# Nanobody replacements against a rhodanese domain-containing protein

The target is a rhodanese domain-containing protein from bacterial candidate phyla, possibly one domain of it.

Target sequence: MKPKDLKSKITNKEEFILLDVREREEFEPENTIPGAQNMPMGKVFLEAAKGNLPKDKKIITICKKGGRCEIVARELEKKGYDIEHLEGGIDAWKEEAS

Starting nanobody, numbered sequentially along the chain: QVQLQESGGGLVQAGGSLRLSCAASGSILSNSDVGWYRQAPGKEREFVAAISRSGETEYADSVKGRFTISRDNAKNTVYLQMNSLKPEDTAVYYCAVDLYDDDPGFYWGQGTQVTVSS

Predicted complex (target, then binder):
């Protein structure tokens, strides 16, 4: 999805899970999108293998430029998750918000 | 401090096989979720396979049917058996571990090179 689509979901208070798939060292509450929880890309796949990620809720993945989160979204979509990545990542989000 | 060591990489011809090993000191791998990932030059690191501490496995579609992840708790080692290798499998392969008891508990190994020639 594009940054404006995510902004609309937040504004409309839609229910979704927001995963920041960057490494822990990259993540601060101040440098992500409000409401995001940090789960590094490798850990997302481990949690999925255990069945610990919901398939009945929308998941949106974010990272810095959109590459890592796209990989996560594409692989998990093949496994039946309702999942999308943020196109252009946090960098594109910050540009849209400014 | 968690220390993971991958081994078993090398040069192999297409159609060949390799078995990668991920080892750690102590018994940390027997109590953890473990994954294999790979990174080709100029690309993002991508998921290959995972095994949970209860033995549940998951594979990327690109390797399903060719690669098998397994765990030997007696040796505190996780393996990745790679069969029918293709040039597209050429990458540095990393193991990673999620330790439930530590926050944060996710750690990467140093990587082992796999090169598949045509």
């Amino acid at each position: 999805m594009k940054p404006k689509d995510l902004k609309s979901k937040i504004t409309n208070k839609e229910e979704f899970i927001l995963l920041d798939v960057r490494e822990r060292e990259e993540f601060e509450p101040e440098n992500t999108i409000p409401g995001a929880q940090n789960m590094p890309m490798g850990k997302v796949f481990l949690e999925a293998a255990k069945g610990n990620l919901p398939k009945d809720k929308k998941i949106i993945t974010i990272c810095k430029k959109g590459g890592r989160c796209e990989i996560v979204a594409r692989e998990l979509e093949k496994k039946g998750y309702d999942i999308e990545h943020l196109e252009g990542g946090i960098d594109a989000w910050k540009e849209e918000a400014s | 401090q968690v220390q993971l060591q991958e081994s078993g990489g090398g040069l192999v011809q297409a159609g060949g096989s390799l078995r990668l090993s991920c080892a750690a000191s102590g018994s940390i791998l027997s109590n953890s979720d473990v994954g294999w990932y790979r990174q080709a030059p100029g690309k993002e690191r991508e998921f290959v396979a995972a095994i949970s501490r209860s033995g549940e496995t998951e594979y990327a579609d690109s390797v399903k049917g060719r690669f098998t992840i397994s765990r030997d708790n007696a040796k505190n080692t996780v393996y990745l058996q790679m069969n029918s290798l293709k040039p597209e499998d050429t990458a540095v392969y990393y193991c990673a571990v999620d330790l439930y008891d530590d926050d944060p508990g996710f750690y990467w190994g140093q990587g082992t090179q796999v090169t598949v020639s045509s």

All structures and binding effects described here are computed predictions, not measurements.

## The CDR2 edge

Problem 1: Does the binder gain or lose predicted affinity with Glu58Asp?

Solution: It gains a great deal, and this variant becomes the running best. The shorter CDR2 acid keeps its salt bridge to target Lys79 and its contact with Ala49, though it no longer lies against the lysine. In the binder's framework, Asp61 loses its own bridge to Lys79, while Tyr37 reaches target Phe45 and Trp108 reaches Met41. A shorter side chain may let this framework face settle closer.

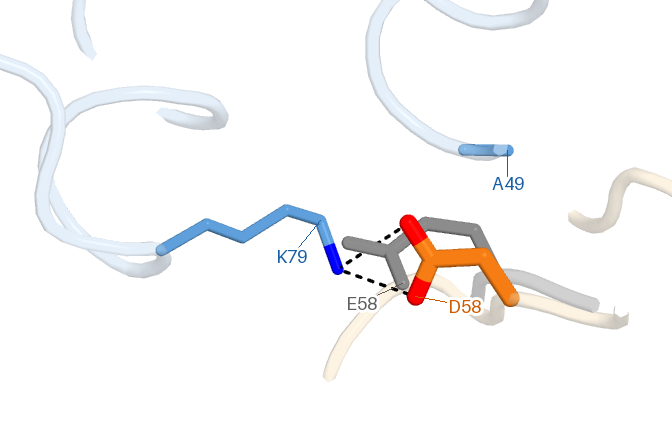
Glu58Asp beside target Ala49 and Lys79, with the old side chain gray, the new one orange and target residues blue. Dashes in these pictures mark polar contacts in a single prediction; the discussion ignores those that don't recur across predictions.

## CDR1 and CDR3 at the helix around target Leu46

Problem 2: Should Asp33Glu with Phe106Ile go into affinity maturation?

Solution: No; the pair is predicted to undermine binding severely. In the running best, Asp33 of CDR1 rests against target Leu46 and forms a salt bridge with Lys50, while Phe106 of CDR3 covers Gly42, Lys43 and Leu46. The variant cannot be placed reliably on the target. Either the longer acid or the missing ring could be responsible.

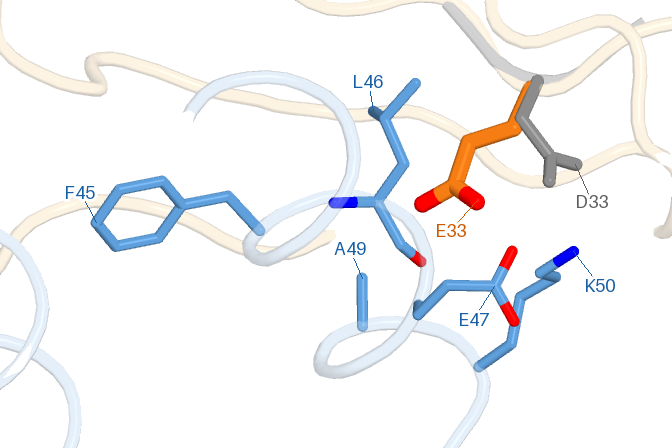
Asp33Glu overlaid on the earlier pose, near target Leu46, Glu47 and Lys50.

Problem 3: What happens to binding when the binder carries Asp33Tyr and Pro104Asp?

Solution: Predicted binding deteriorates sharply, and no dependable complex emerges. Tyrosine puts a bulky neutral ring where Asp33 paired with target Lys50. Pro104 in CDR3 only grazed target Arg24, but removing a proline can loosen a loop. This trial cannot separate the two effects.

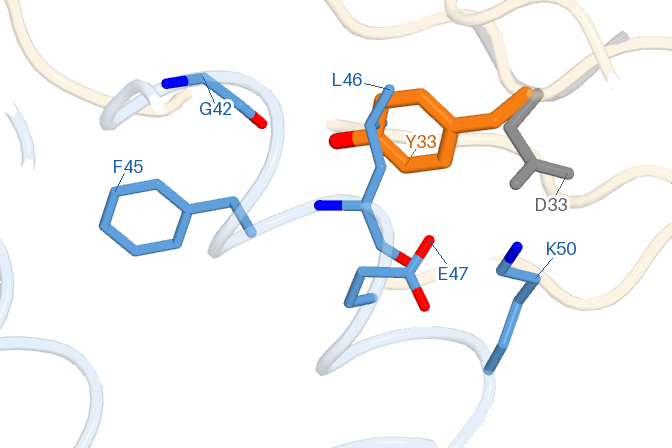
Asp33Tyr overlaid on the earlier pose, near target Phe45, Leu46 and Lys50.

Problem 4: Is binding impaired by Phe106Ala?

Solution: Yes, it is predicted to be badly impaired, leaving the binder's position uncertain. A methyl group cannot cover target Gly42, Lys43 and Leu46 as the ring did. Glycine leaves the helix backbone exposed, a surface that probably suits a flat, nonpolar partner.

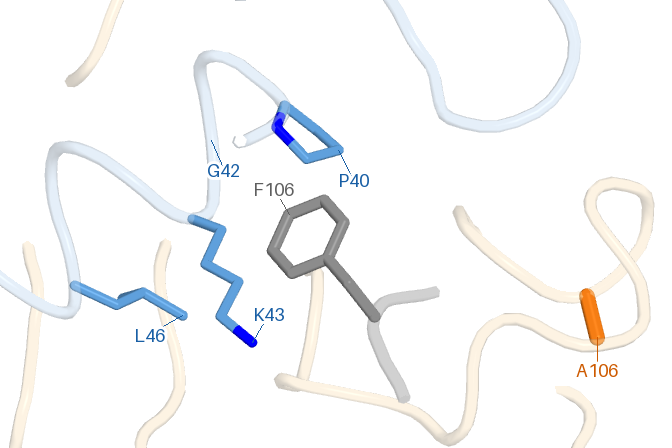
Phe106Ala overlaid on the earlier pose, with target Pro40, Gly42, Lys43 and Leu46.

## Contacts with the target's lysines and neighboring helix surface

Problem 5: Does the variant with Asp58Thr and Tyr100Val gain or lose affinity?

Solution: It loses much of its predicted affinity. Thr58 still touches target Ala49 but cannot form the salt bridge to Lys79. In CDR3, Val100 makes no lasting contact, whereas tyrosine hydrogen-bonded to target Lys50. Binder Tyr59 also loses its backbone hydrogen bond to Lys79, Tyr37 leaves target Phe45, and binder Asp103 loses a bridge to Arg24. Both lysines lose partners, so neither replacement can be blamed alone.

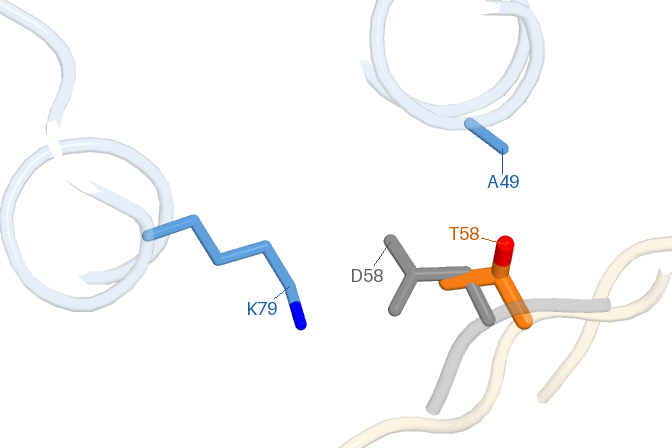
Asp58Thr with target Ala49 and Lys79.

Problem 6: Is Phe106Thr worth taking into affinity maturation?

Solution: No; it seems to undermine modelled binding heavily, and no convincing binding mode is found. Threonine is small, branched and partly polar, so it probably cannot replace the ring across target Gly42, Lys43 and Leu46.

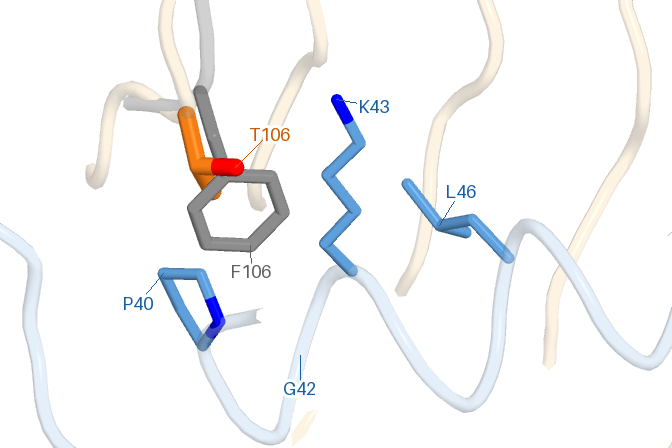
Phe106Thr overlaid on the earlier pose, with target Gly42, Lys43 and Leu46.

Problem 7: How does binding respond to Asp33Tyr together with Val34Ile?

Solution: It is expected to deteriorate greatly, with no reliable placement of the binder. Val34 in CDR1 only brushed target Leu46, and isoleucine is a modest enlargement. Both variants containing Tyr33 fare poorly, which casts suspicion on losing the bridge to target Lys50, although Asp33Tyr is never tested alone.

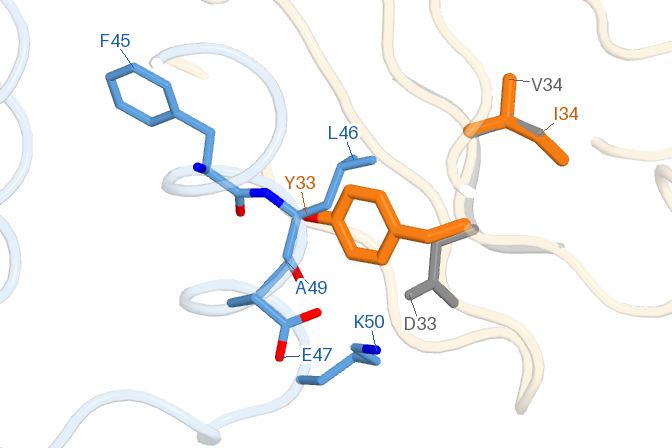
Asp33Tyr and Val34Ile overlaid on the earlier pose, near target Leu46 and Lys50.

Problem 8: Does Gly35Val impair binding?

Solution: Yes, severely, according to the prediction, which yields no trustworthy complex. Gly35 of CDR1 sits just within reach of target Leu46. Its lack of a side chain may be what lets the helix approach, so a branched valine could obstruct it.

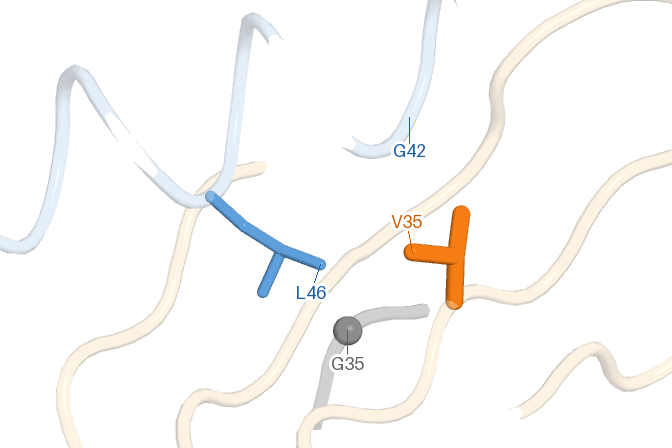
Gly35Val with target Gly42 and Leu46.

Problem 9: Is affinity gained or lost with Asp98Asn?

Solution: The predicted loss is large, and the binder's placement becomes uncertain. Asp98 in CDR3 lies against target Lys43 and forms a salt bridge with it, despite the like charge of target Glu47 nearby. Asparagine keeps the size but removes the charge, suggesting that the attraction matters more than the repulsion.

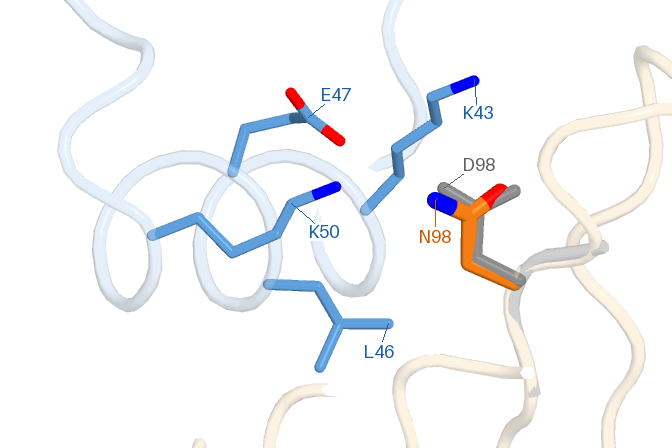
Asp98Asn overlaid on the earlier pose, near target Lys43, Glu47 and Lys50.

Problem 10: Should Asp98Ile enter the maturation round?

Solution: No; it is predicted to weaken binding drastically, again without a credible complex. Isoleucine could in principle lean on the hydrocarbon part of target Lys43, but it cannot pair with the charge. As with asparagine, the missing acid is the likely cause.

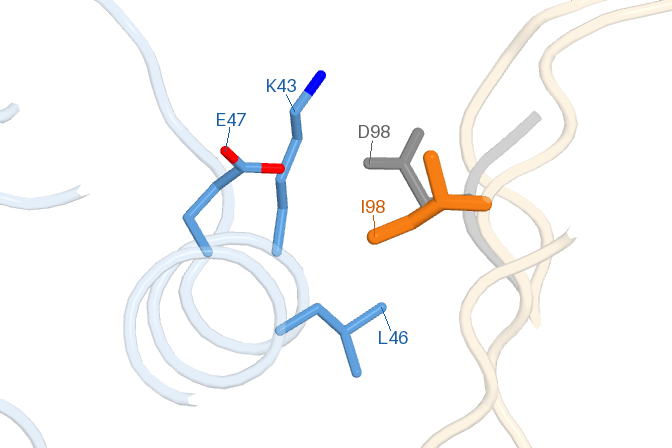
Asp98Ile overlaid on the earlier pose, with target Lys43, Leu46 and Glu47.

## CDR2 and the Phe106 patch

Problem 11: What happens to binding with Ser52Thr?

Solution: Predicted binding improves, and the replacement joins Asp58 in the running best. Serine at this CDR2 position touched only target Lys50; threonine also reaches Ala49, plausibly through its added methyl group. Binder Tyr37 trades target Phe45 for Met41, Asp58 leaves Ala49, and binder Asp103 loses its bridge to Arg24. That bridge therefore appears dispensable.

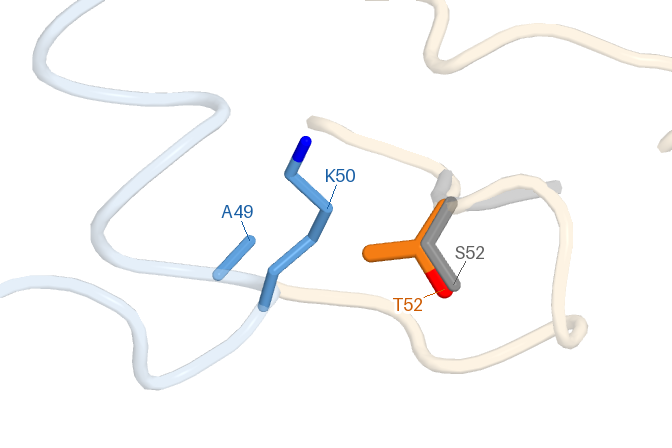
Ser52Thr with target Ala49 and Lys50.

Problem 12: Is binding impaired by Phe106Asn?

Solution: Yes, greatly, in the prediction, and no well-defined complex results. A small polar amide is probably a poor substitute for the ring that covers target Gly42, Leu46 and the stem of Lys43.

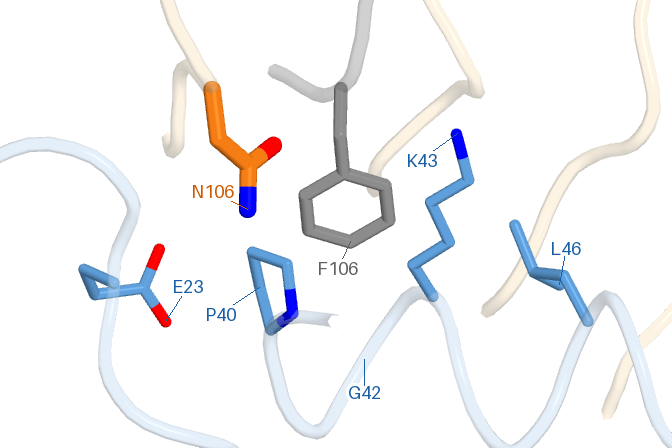
Phe106Asn overlaid on the earlier pose, near target Gly42, Lys43 and Leu46.

Problem 13: Does the Asp58Tyr variant gain or lose affinity?

Solution: Its computed affinity falls steeply. The ring rests on target Ala49 and Lys50, and binder Phe47 gains contact with Ala49, but the bridge to Lys79 is gone. Binder Asp33 no longer lies against target Leu46 and Lys50, and Tyr37 leaves Met41. The new packing apparently cannot make up for the lost charge pair and disturbed neighbors.

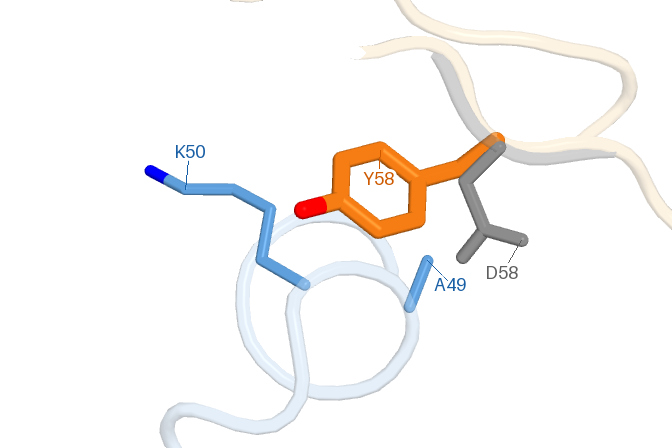
Asp58Tyr near target Ala49 and Lys50, with the old binder overlaid on the new pose.

Problem 14: Do Thr52Gln and Tyr100Phe together belong in affinity maturation?

Solution: No; they seem to undermine predicted binding considerably. Gln52 hydrogen-bonds to the backbone of target Ala49 and still touches Lys50, while position 100 only skims Lys50 with either ring. Binder Asp58 regains Ala49, but Asp33 loses target Leu46, and both Tyr37 and Trp108 lose Met41. The longer glutamine may push the binder out of register, though the lost tyrosine hydroxyl could also contribute.

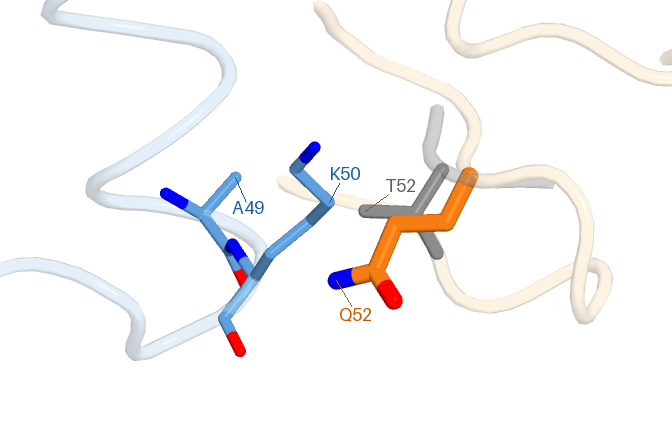
Thr52Gln with target Ala49 and Lys50.

Problem 15: What becomes of binding when the binder carries Phe106Tyr?

Solution: It is predicted to deteriorate sharply, with no dependable docking arrangement. Tyrosine keeps the ring that covered target Gly42, Lys43 and Leu46 and adds only a hydroxyl. Aromatic character is thus not enough; the site may lack room or a partner for a polar tip.

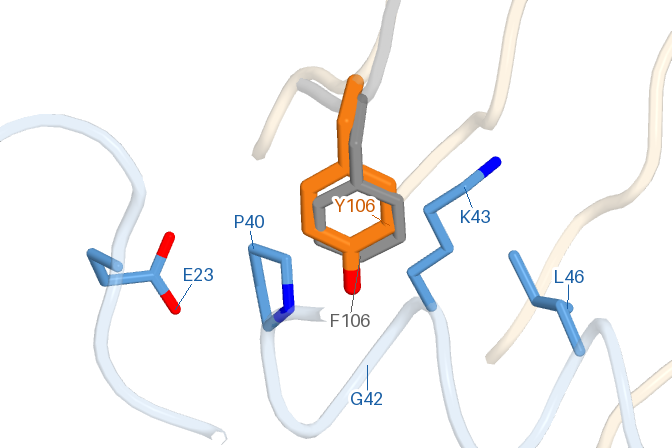
Phe106Tyr with target Glu23, Pro40, Gly42, Lys43 and Leu46.

## Across the binding loops

Problem 16: Is binding impaired by Gly35Leu with Asp58Gln?

Solution: Yes, modelled binding is heavily impaired. Leu35 contacts target Gly42 and Leu46, while Gln58 touches Phe45 and Ala49 and holds Lys79 by a hydrogen bond instead of a salt bridge. The whole binder shifts: Tyr37 leaves target Met41 and hydrogen-bonds to Glu23, Asp33 no longer rests on Lys50, and binder Glu44 leaves target Gly67 and nears the like charge of Glu26. Crowding at 35 would fit the valine result, but the lost charge at 58 may matter too.

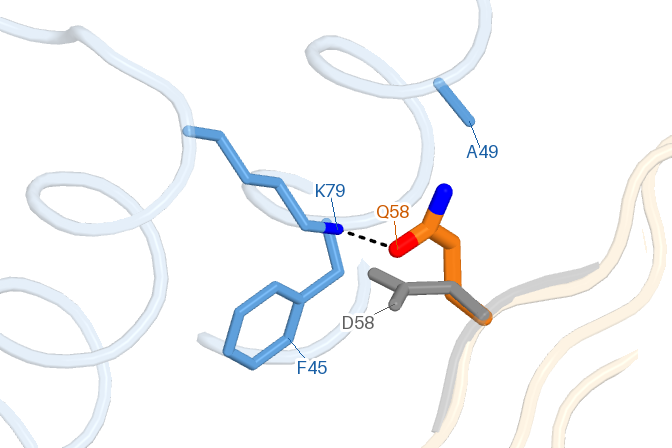
Asp58Gln near target Phe45, Ala49 and Lys79, with the old binder overlaid on the new pose.

Problem 17: Is affinity gained or lost with Glu56Asp and Asp103Ala?

Solution: Predicted affinity rises, and both replacements pass into the running best. Glu56 in CDR2 only grazed target Ala49 and Lys50, as Asp103 in CDR3 did Arg24, and neither new residue holds a steady contact. Elsewhere, binder Tyr37 regains target Phe45 and Phe106 extends to Pro40. Trimming the rim may help the center settle, but the direct contacts do not explain the gain, and neither replacement can be credited alone.

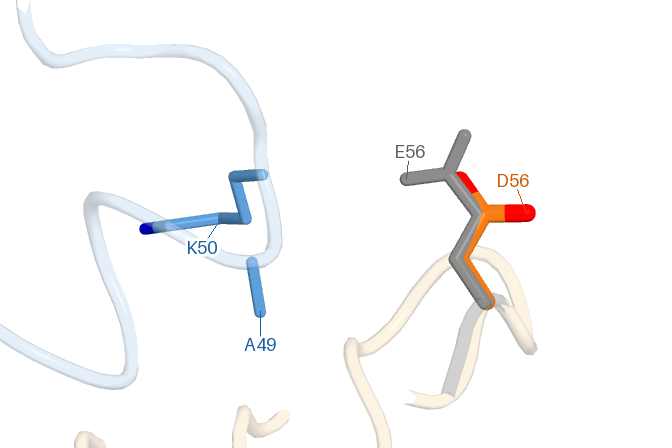
Glu56Asp with target Ala49 and Lys50.

Problem 18: On this running best, should Phe106Thr go into affinity maturation?

Solution: No; it is again predicted to damage binding severely, leaving no reliable complex. The ring now spans target Pro40 as well as Gly42, Lys43 and Leu46, and threonine is presumably too small to cover that surface.

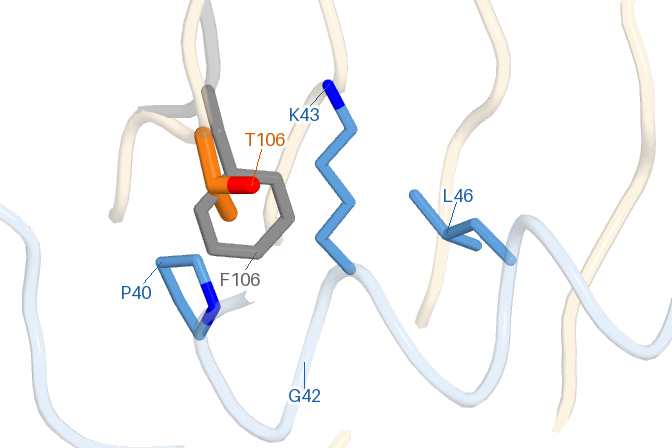
Phe106Thr overlaid on the earlier pose, with target Pro40, Gly42, Lys43 and Leu46.

## What this target wants from a binder

The overall best design carries Ser52Thr, Glu56Asp, Glu58Asp and Asp103Ala. It is predicted to bind far better than the starting nanobody, with a confidently modelled interface.

Final sequence: QVQLQESGGGLVQAGGSLRLSCAASGSILSNSDVGWYRQAPGKEREFVAAITRSGDTDYADSVKGRFTISRDNAKNTVYLQMNSLKPEDTAVYYCAVDLYDDAPGFYWGQGTQVTVSS

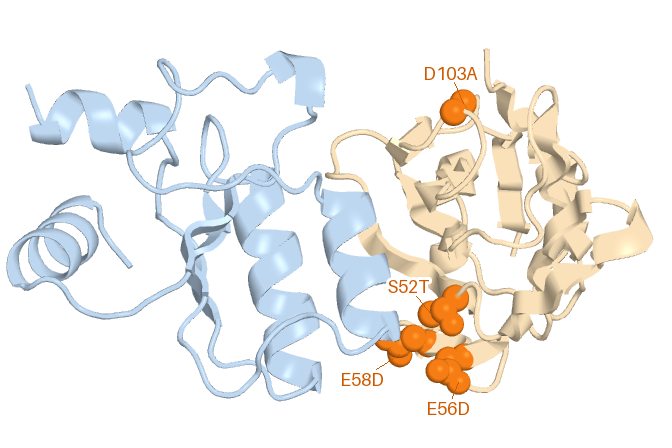
The final complex, with the target pale blue, the binder pale orange and side chains that differ from the start as orange spheres.

The predictions favor a close nonpolar fit around target residues 40 to 46, flanked by short acids that meet lysines. Binder Phe106 covers this patch, and every alternative tried alone, even tyrosine, fares far worse. Framework residues Tyr37, Phe47 and Trp108 complete the packing, with Tyr37 hydrogen-bonding to the target's Gly42 backbone and Trp108 to Glu23, though these three are never varied.

Aspartate is favored at binder position 98 for target Lys43, and at 58 for Lys79, where it outperforms glutamate. Asp33, paired with target Lys50, and Tyr100, hydrogen-bonded to the same lysine, also look worth keeping, although they are only replaced alongside other residues. Threonine suits position 52, against target Ala49 and Lys50, and the rim positions 56 and 103 do well with shorter side chains when changed together.

The predictions argue against neutralizing the lysine-pairing acids, replacing Phe106 or adding bulk at Gly35. They also warn against chasing a new local contact when it displaces the packing across the rest of the interface.